# Mutating a minibinder against a Prolixibacter DUF4348 protein

The target is a DUF4348 domain-containing protein from Prolixibacter.

Target sequence: MGLLWLGLPGCHTKKEAVNASKTGQEETVTTKSKNKTVEDFDQFYNRFHADSTFQMSRLRFPIEGASVDVDGTEKWTKQNWLIMKTKIYDIDTTQYKVTYHKTPTEFTQHVWLPDTGFSSQIRFELVGKKWYLVYCLDENL

Starting binder sequence: MTELEQVKQKQRQLMKDYKAENPEAAERAGIGSGGQPNFRELLGFEPEFAAQMRPLLIEAHEVVQQ

Backbone model:
């Protein structure tokens, strides 16, 4: 009676699409073992912009760079951090200049308005197996 | 007050006025320092705010370039 799966002959072949609870749809709970691999940047980046509590947990203080305006320069702290909600891909490029660069261990992004003192440069780095924001230079002159 | 401080004051006033007149946009952007709406998100995501703020950013830049 070997049941389980023998009693349900077709069921299994279709279950290739496992994705339900973790992160994959095809290959279902392909069993845990890969859970200790490096965090996927794209999934991190989407969650970073969608969940402010998660974002705060991935700021690696002391963050390099600073918040710079006409009144002076301040280092980033948890109190003065500006929550990021807009991904670089969603910025209106008819008004802004945008560049970004991705490697297996680093993602940098730069947004600025020509002819103004506004710019923002941010770097994410893979630290161990997780992604963190490690650099932010915001200029607002 | 310096010329640059005057422009900066205009920018702060625009932030306040925009928040008062556009509460939904301010809520989407979230709260930044000092209880003001998040400038980074407003500038990047709200076109009407960007259109109003851009002249003030240009003015500040010109003052700094002197």
């Amino acid at each position: 009676m070997g049941l389980l799966w023998l009693g349900l002959p077709g069921c299994h072949t279709k279950k290739e699409a496992v994705n339900a609870s973790k992160t994959g749809q095809e290959e279902t709970v392909t069993t845990k073992s890969k859970n200790k691999t490096v965090e996927d940047f794209d999934q991190f980046y989407n969650r970073f912009h969608a969940d402010s509590t998660f974002q705060m947990s991935r700021l690696r203080f002391p963050i390099e760079g600073a918040s710079v305006d006409v009144d002076g320069t301040e280092k980033w702290t948890k109190q003065n951090w500006l929550i990021m909600k807009t991904k670089i891909y969603d910025i209106d490029t008819t008004q802004y200049k945008v560049t970004y660069h991705k490697t297996p261990t680093e993602f940098t992004q730069h947004v600025w308005l020509p002819d103004t003192g506004f710019s923002s440069q941010i770097r994410f780095e893979l630290v161990g197996k997780k992604w963190y924001l490690v650099y932010c230079l915001d200029e607002n002159l | 007050m310096t010329e640059l401080e005057q422009v900066k004051q205009k920018q702060r006033q625009l932030m306040k006025d925009y928040k008062a007149e556009n509460p939904e946009a301010a809520e989407r952007a979230g709260i930044g320092s000092g209880g003001q709406p998040n400038f980074r998100e407003l500038l990047g995501f709200e076109p009407e705010f960007a259109a109003q703020m851009r002249p003030l950013l240009i003015e500040a830049h010109e003052v700094v370039q002197q």

All structures and outcomes here are computed predictions, and none is a laboratory measurement.

## I58K

If I58K were made in helix 4, would you expect a stronger or weaker binder? Neither; predicted binding is comparable to before.

The binder's Ile58 only grazes the target's Asp115 and Thr116. Lysine rests against Asp115 but forms no salt bridge despite the opposite charges, and the binder's Glu41 loses its packing with the target's Met84. The starting sequence remains the best design so far.

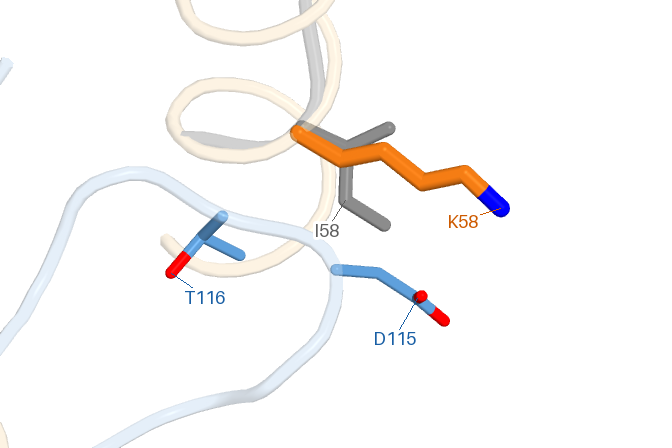
I58K beside the target's Asp115 and Thr116, with the old side chain gray, the new one orange and target residues blue. These views use one predicted model apiece and draw its polar contacts as dashes; the text goes by what most predictions agree on, which may be fewer bonds.

## L43F

Can you tell whether L43F, in helix 3, improves affinity for the target? No, predicted affinity is steady.

Leu43 lies against the target's Tyr96, Leu113 and Phe118, and its backbone hydrogen-bonds to Tyr96. Phenylalanine, also hydrophobic, keeps all but the Leu113 contact. The binder's Lys8 loses a hydrogen bond to the target's Asn140 backbone at no evident cost. Leucine stays.

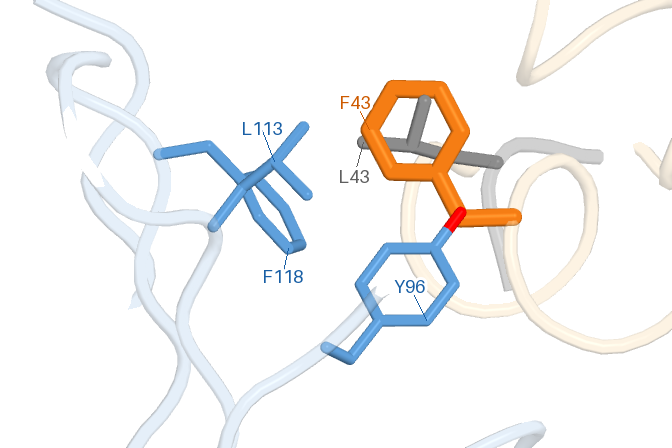
L43F with the target's Tyr96, Leu113 and Phe118.

## L43P

What is your best estimate: does L43P strengthen, weaken or preserve binding? It preserves it, by this prediction.

The binder shifts, and proline meets the target's Ile91 and Tyr96 without leucine's backbone hydrogen bond. The binder's Ile58 settles against the target's Asp115, while binder residues Lys8, Arg12 and Asn38 lose polar links to the target. The contacts do not explain why so much change is tolerated. The mutation is not kept.

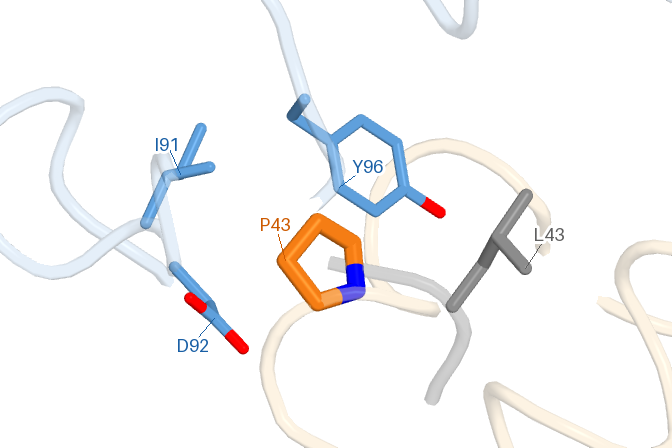
L43P with the target's Ile91, Asp92 and Tyr96, the old binder overlaid on the new pose.

## R12A

Does R12A, in helix 1, compromise recognition of the target? No, modelled recognition is unaffected.

Arg12 forms a salt bridge with the target's Asp71, whereas alanine makes no lasting contact. The bridge seems dispensable, perhaps because water satisfies those charges nearly as well. With nothing gained, arginine stays.

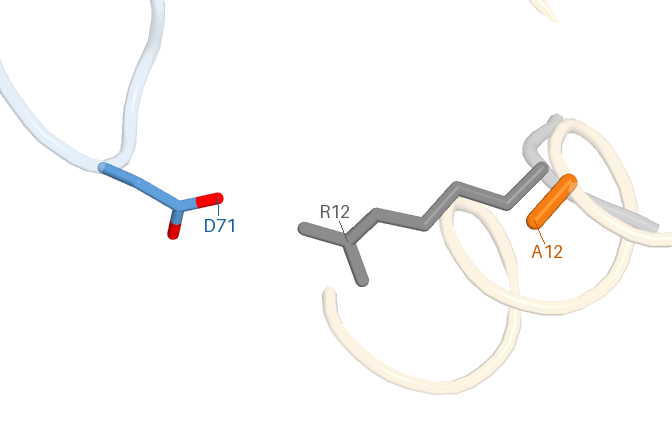
R12A with the target's Asp71.

## R54K

Would you call the binder stronger or weaker with R54K in helix 4? Neither; it is predicted to bind much as before.

Arg54 hydrogen-bonds to the backbone of the target's Gln95. Lysine keeps the positive charge but leans on the target's Leu113 instead, apparently an even trade. This candidate is set aside.

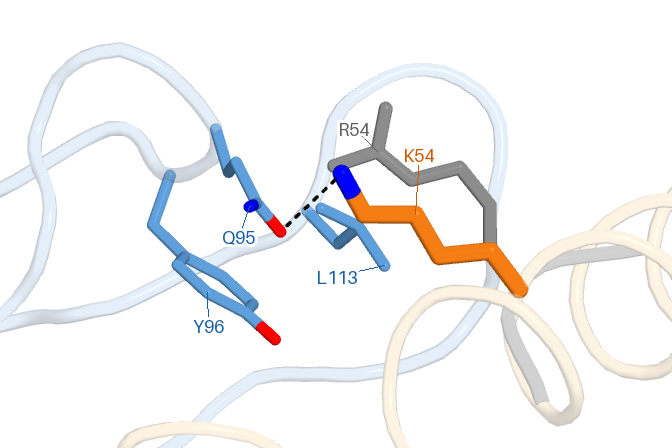
R54K with the target's Gln95, Tyr96 and Leu113.

## A60K

Could you tell me whether A60K, in helix 4, improves affinity? Yes, predicted affinity improves.

Ala60 scarcely reaches the target's Leu141. The longer lysine hydrogen-bonds to both the backbone and the side chain of the target's Asn140, a plausible source of the gain. Meanwhile the binder's Lys8 leaves that backbone and replaces Arg12 in the salt bridge to the target's Asp71. A60K is carried forward in the best design so far.

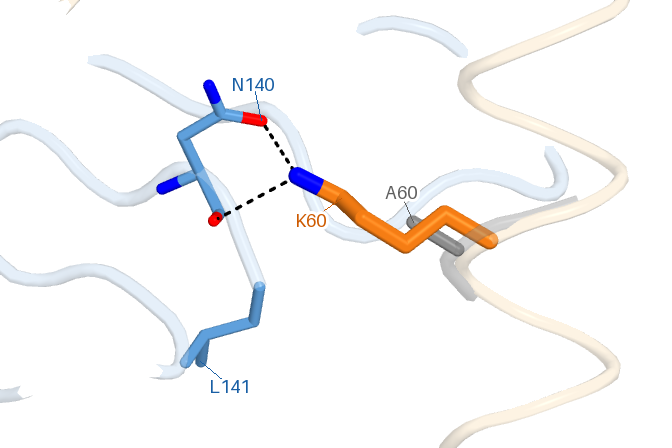
A60K with the target's Asn140 and Leu141.

## K60I

Would you estimate that K60I strengthens, weakens or preserves binding? It weakens it, by the computed estimate.

Isoleucine's side chain cannot replace lysine's hydrogen bonds to the target's Asn140, and it only brushes the target's Val70 and Leu141. A new hydrogen bond from the binder's His61 to the Leu141 backbone does not compensate. With alanine also trailing lysine, this spot seems to favor length and a polar tip. Lys60 stays.

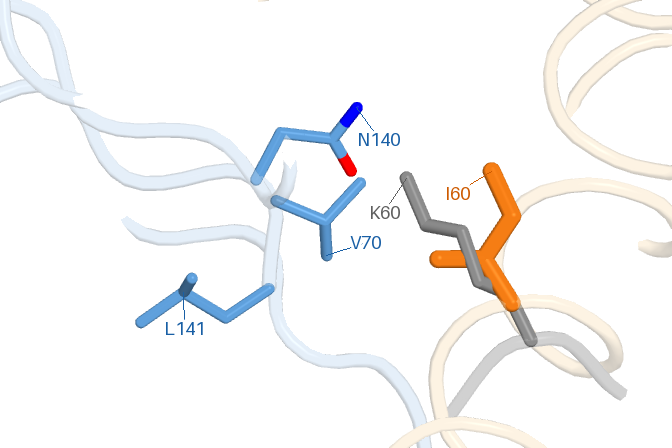
K60I with the target's Val70, Asn140 and Leu141.

## H61F

Is recognition of the target compromised by H61F, in helix 4? No, it is predicted to be unaffected.

His61 rests on the target loop at Asp115 and Thr116. Phenylalanine does the same and also reaches Gly117 in that loop, suggesting that a flat ring matters more here than histidine's nitrogens. The best design so far is unchanged.

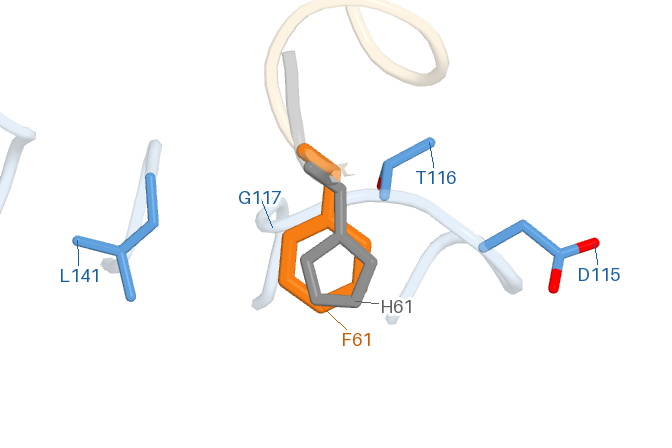
H61F with the target's Asp115, Thr116, Gly117 and Leu141.

## H61Y

If H61Y were made instead, would the binder be stronger or weaker? Neither; computed binding is comparable to before.

Tyrosine likewise keeps histidine's contacts with the target's Asp115 and Thr116 and adds Gly117. Its hydroxyl finds no hydrogen-bond partner on the target, and the binder's Lys60 loses its bond to the target's Asn140 backbone. Histidine is retained.

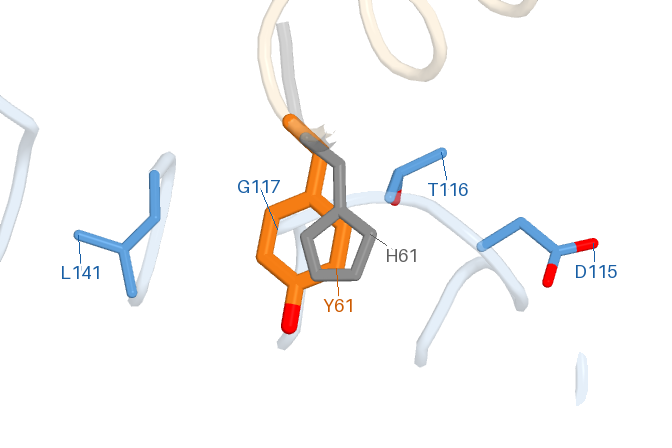
H61Y with the target's Asp115, Thr116, Gly117 and Leu141.

## L57Y

Would you say that L57Y, in helix 4, improves affinity? No, predicted affinity drops.

Leu57 sits against the target's Thr116. Tyrosine keeps that contact, adds the target's Leu113 and Phe118, and hydrogen-bonds to its Asn140, so the contacts alone do not explain the drop. The larger ring may crowd the interface, or its hydroxyl may be costly to bury. Leucine stays.

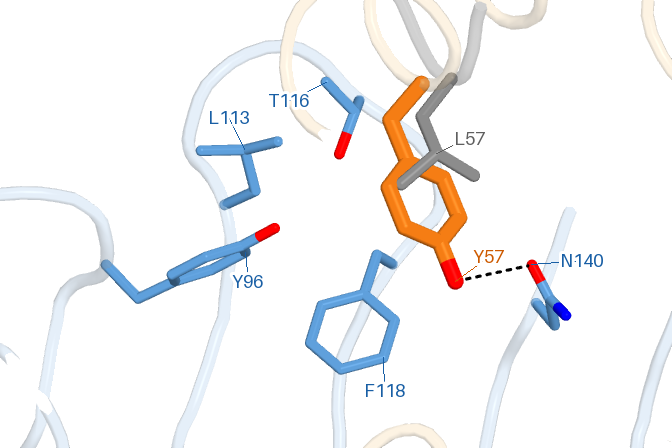
L57Y with the target's Tyr96, Leu113, Thr116, Phe118 and Asn140.

## F45S

By your best estimate, does F45S in helix 3 strengthen, weaken or preserve binding? It strengthens it, by this prediction.

Phe45 lies across the target's Lys85 and Thr86, while serine just skims Thr86. Elsewhere, the binder's Leu43 gains contact with the target's Leu113, and the binder's Arg54 bonds to the target's Pro114 backbone, though binder Asn38 stops packing against target Leu82. Removing a bulky ring from beside polar loop residues may let the binder seat better. F45S joins A60K in the best design so far.

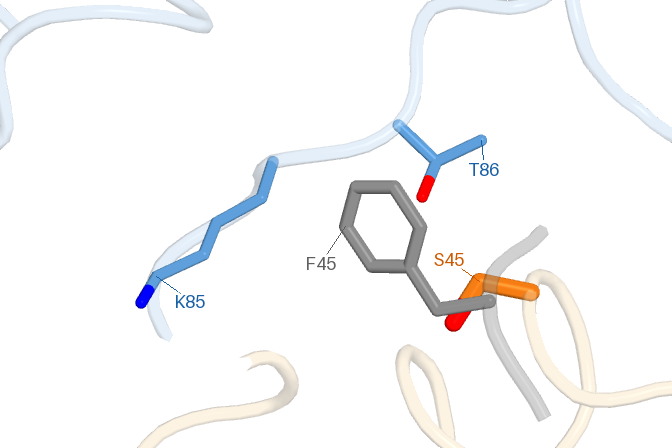
F45S with the target's Lys85 and Thr86.

## H61E

Does H61E compromise recognition of the target? Yes, predicted recognition suffers.

His61 now covers the target's Asp115, Thr116 and Gly117. Glutamate keeps Thr116 and hydrogen-bonds to the Gly117 backbone, but gives up Asp115. Since phenylalanine and tyrosine are tolerated, the likely trouble is the missing ring, a negative charge near Asp115, or both. The mutation is dropped.

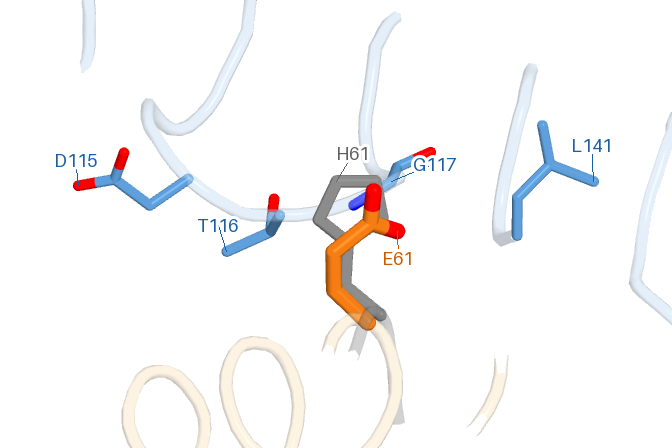
H61E with the target's Asp115, Thr116, Gly117 and Leu141.

## G44L

If G44L were made in helix 3, would you call the result a stronger or weaker binder? Far stronger, according to the prediction.

Gly44 has no side chain and hardly meets the target's Tyr96. Leucine nestles among the target's Thr86, Ile91, Tyr96, Val111 and Phe118, probably filling a largely hydrophobic pocket that glycine leaves empty. It may also steady the helix, since leucine favors that shape far more than glycine does.

Nearby, the binder's Arg40 gains contact with the target's Met84, while the Leu43 and Arg54 contacts that came with F45S disappear. G44L is carried forward with F45S and A60K.

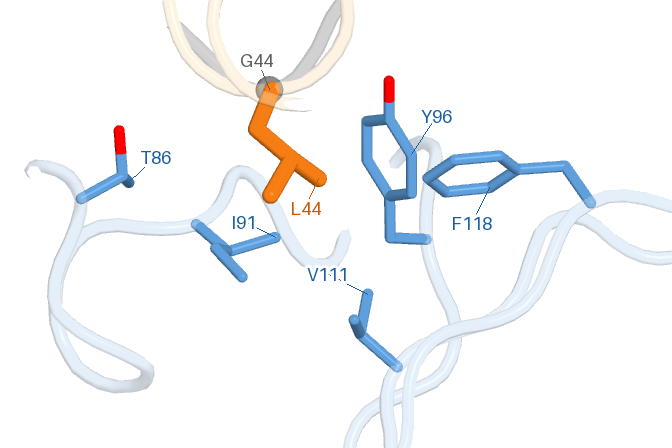
G44L with the target's Thr86, Ile91, Tyr96, Val111 and Phe118.

## N38M

Can you tell whether N38M, in the loop before helix 3, improves affinity? No, computed affinity drops.

Asn38 hydrogen-bonds to the backbone of the target's Ile83, whereas methionine finds no stable partner. The binder's Phe39 and Arg40 also lose packing with the target's Phe118 and Met84, respectively, and new contacts from the binder's Pro47 and Ala50 do not make up for it. The short polar asparagine may help position the start of helix 3, and it stays.

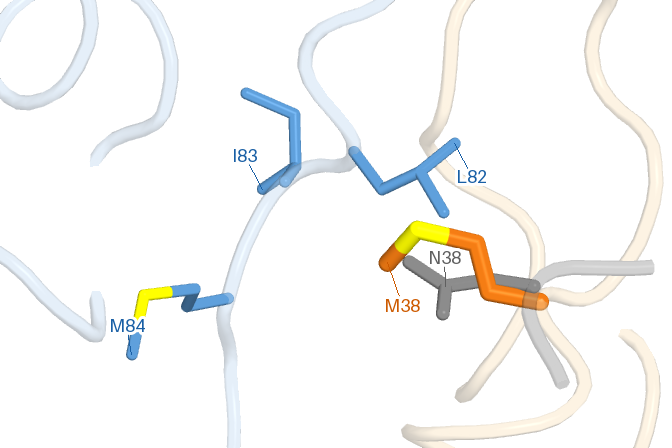
N38M with the target's Leu82, Ile83 and Met84.

## N38R

Could you estimate whether N38R strengthens, weakens or preserves binding? It weakens it greatly, by this prediction.

Arginine leans on the target's Leu82 but loses asparagine's bond to the neighboring Ile83 backbone. The binder's Arg40 also loses its bond to the Leu82 backbone. Methionine and arginine differ in charge but are both long, which suggests that this stretch of target backbone suits a compact hydrogen-bonding partner. Asn38 is kept.

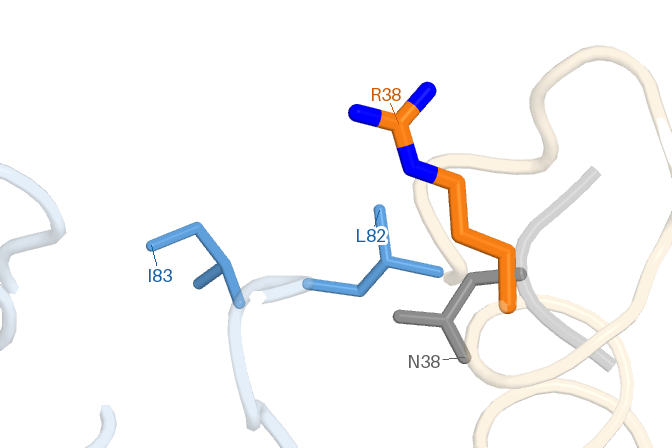
N38R with the target's Leu82 and Ile83.

## S45R

Would S45R compromise recognition of the target? No, modelled recognition is unaffected.

Where Ser45 only skims the target's Thr86, arginine hydrogen-bonds to it and to the adjacent Lys85 backbone. The binder's Arg40 gains a bond to the target's Ile83 backbone, but binder Leu44 loses contact with target Phe118, and these effects may cancel. Arginine is large too, so size alone seems not to explain phenylalanine's poorer showing here. Serine stays.

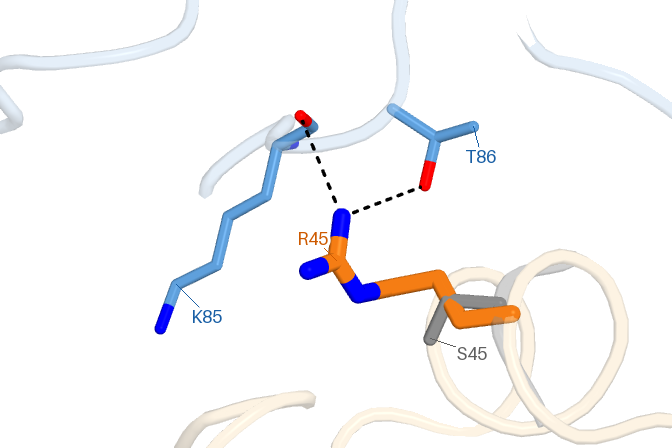
S45R with the target's Lys85 and Thr86.

## I58K alongside G44L, F45S and A60K

If I58K were made in the best design so far, would you expect a stronger or weaker binder? Neither; predicted binding is comparable.

Isoleucine and lysine both make only glancing contact with the target's Asp115 and Thr116, suggesting a peripheral position. The binder's Arg54 gains a hydrogen bond to the target's Gln95, while binder Arg40 slips off target Met84. This candidate is not kept.

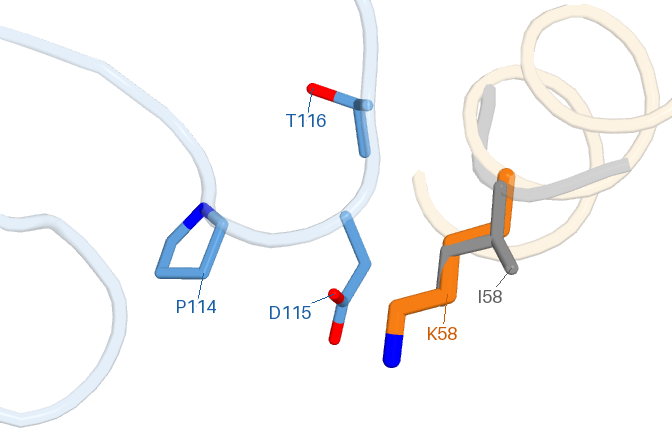
I58K with the target's Pro114, Asp115 and Thr116.

## E27D

Could you tell me whether E27D, in helix 2, improves affinity? No, predicted affinity holds steady.

Glu27 is only just within reach of the target's Lys85, and so is the shorter aspartate. With the same charge and so little contact, there is presumably little to gain or lose. Glutamate stays.

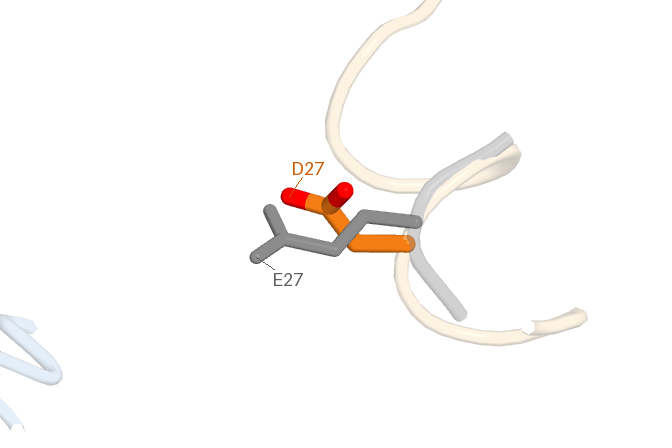
E27D, with no target residue near enough to be drawn.

## What this target wants from a binder

The best design overall carries G44L, F45S and A60K, and is predicted to bind far better than the start, with a confidently modelled interface.

Final binder sequence: MTELEQVKQKQRQLMKDYKAENPEAAERAGIGSGGQPNFRELLLSEPEFAAQMRPLLIEKHEVVQQ

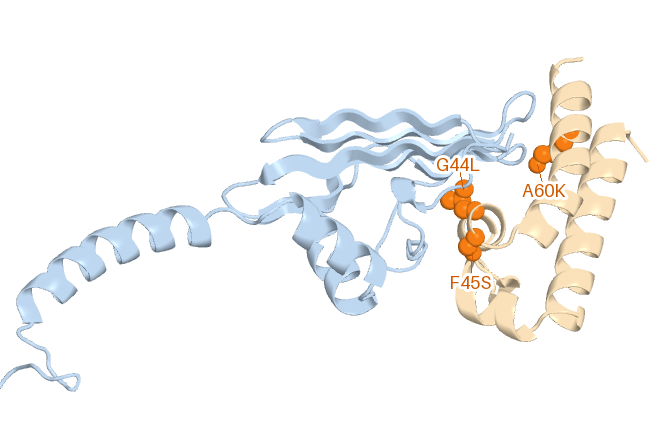
The whole final complex, with the target pale blue, the binder pale orange and the side chains that differ from the start as orange spheres.

The predictions favor an interface built around the binder's helix 3. The largest gain comes from leucine at position 44, whose hydrophobic side chain sits among the target's Thr86, Ile91, Tyr96, Val111 and Phe118. The binder's Phe39 and Leu43 also meet Phe118, although position 43 tolerates phenylalanine and proline in the starting design.

Beside this patch, the predictions favor polar partners for the target loop from Leu82 to Thr86. The binder's Asn38 is best left short and able to hydrogen-bond, since methionine and especially arginine fare worse. The binder's Arg40 and Glu41 also bond to this loop, and Arg40 pairs with the target's Asp138, though neither is tested by mutation. At binder position 45, polar serine does better than phenylalanine, and arginine does about as well as serine.

On helix 4, the predictions favor leucine over tyrosine at 57, lysine over alanine or isoleucine at 60, and a ring over glutamate at 61. Lys60 rests against the target's Leu141 in the final model, without its earlier hydrogen bonds, so its reach may matter as much as any one bond. The mutations tried at binder positions 12, 27, 54 and 58 make little difference. Extra contacts alone are a poor guide: L57Y adds them and lowers predicted affinity, while F45S gives up its own and raises it.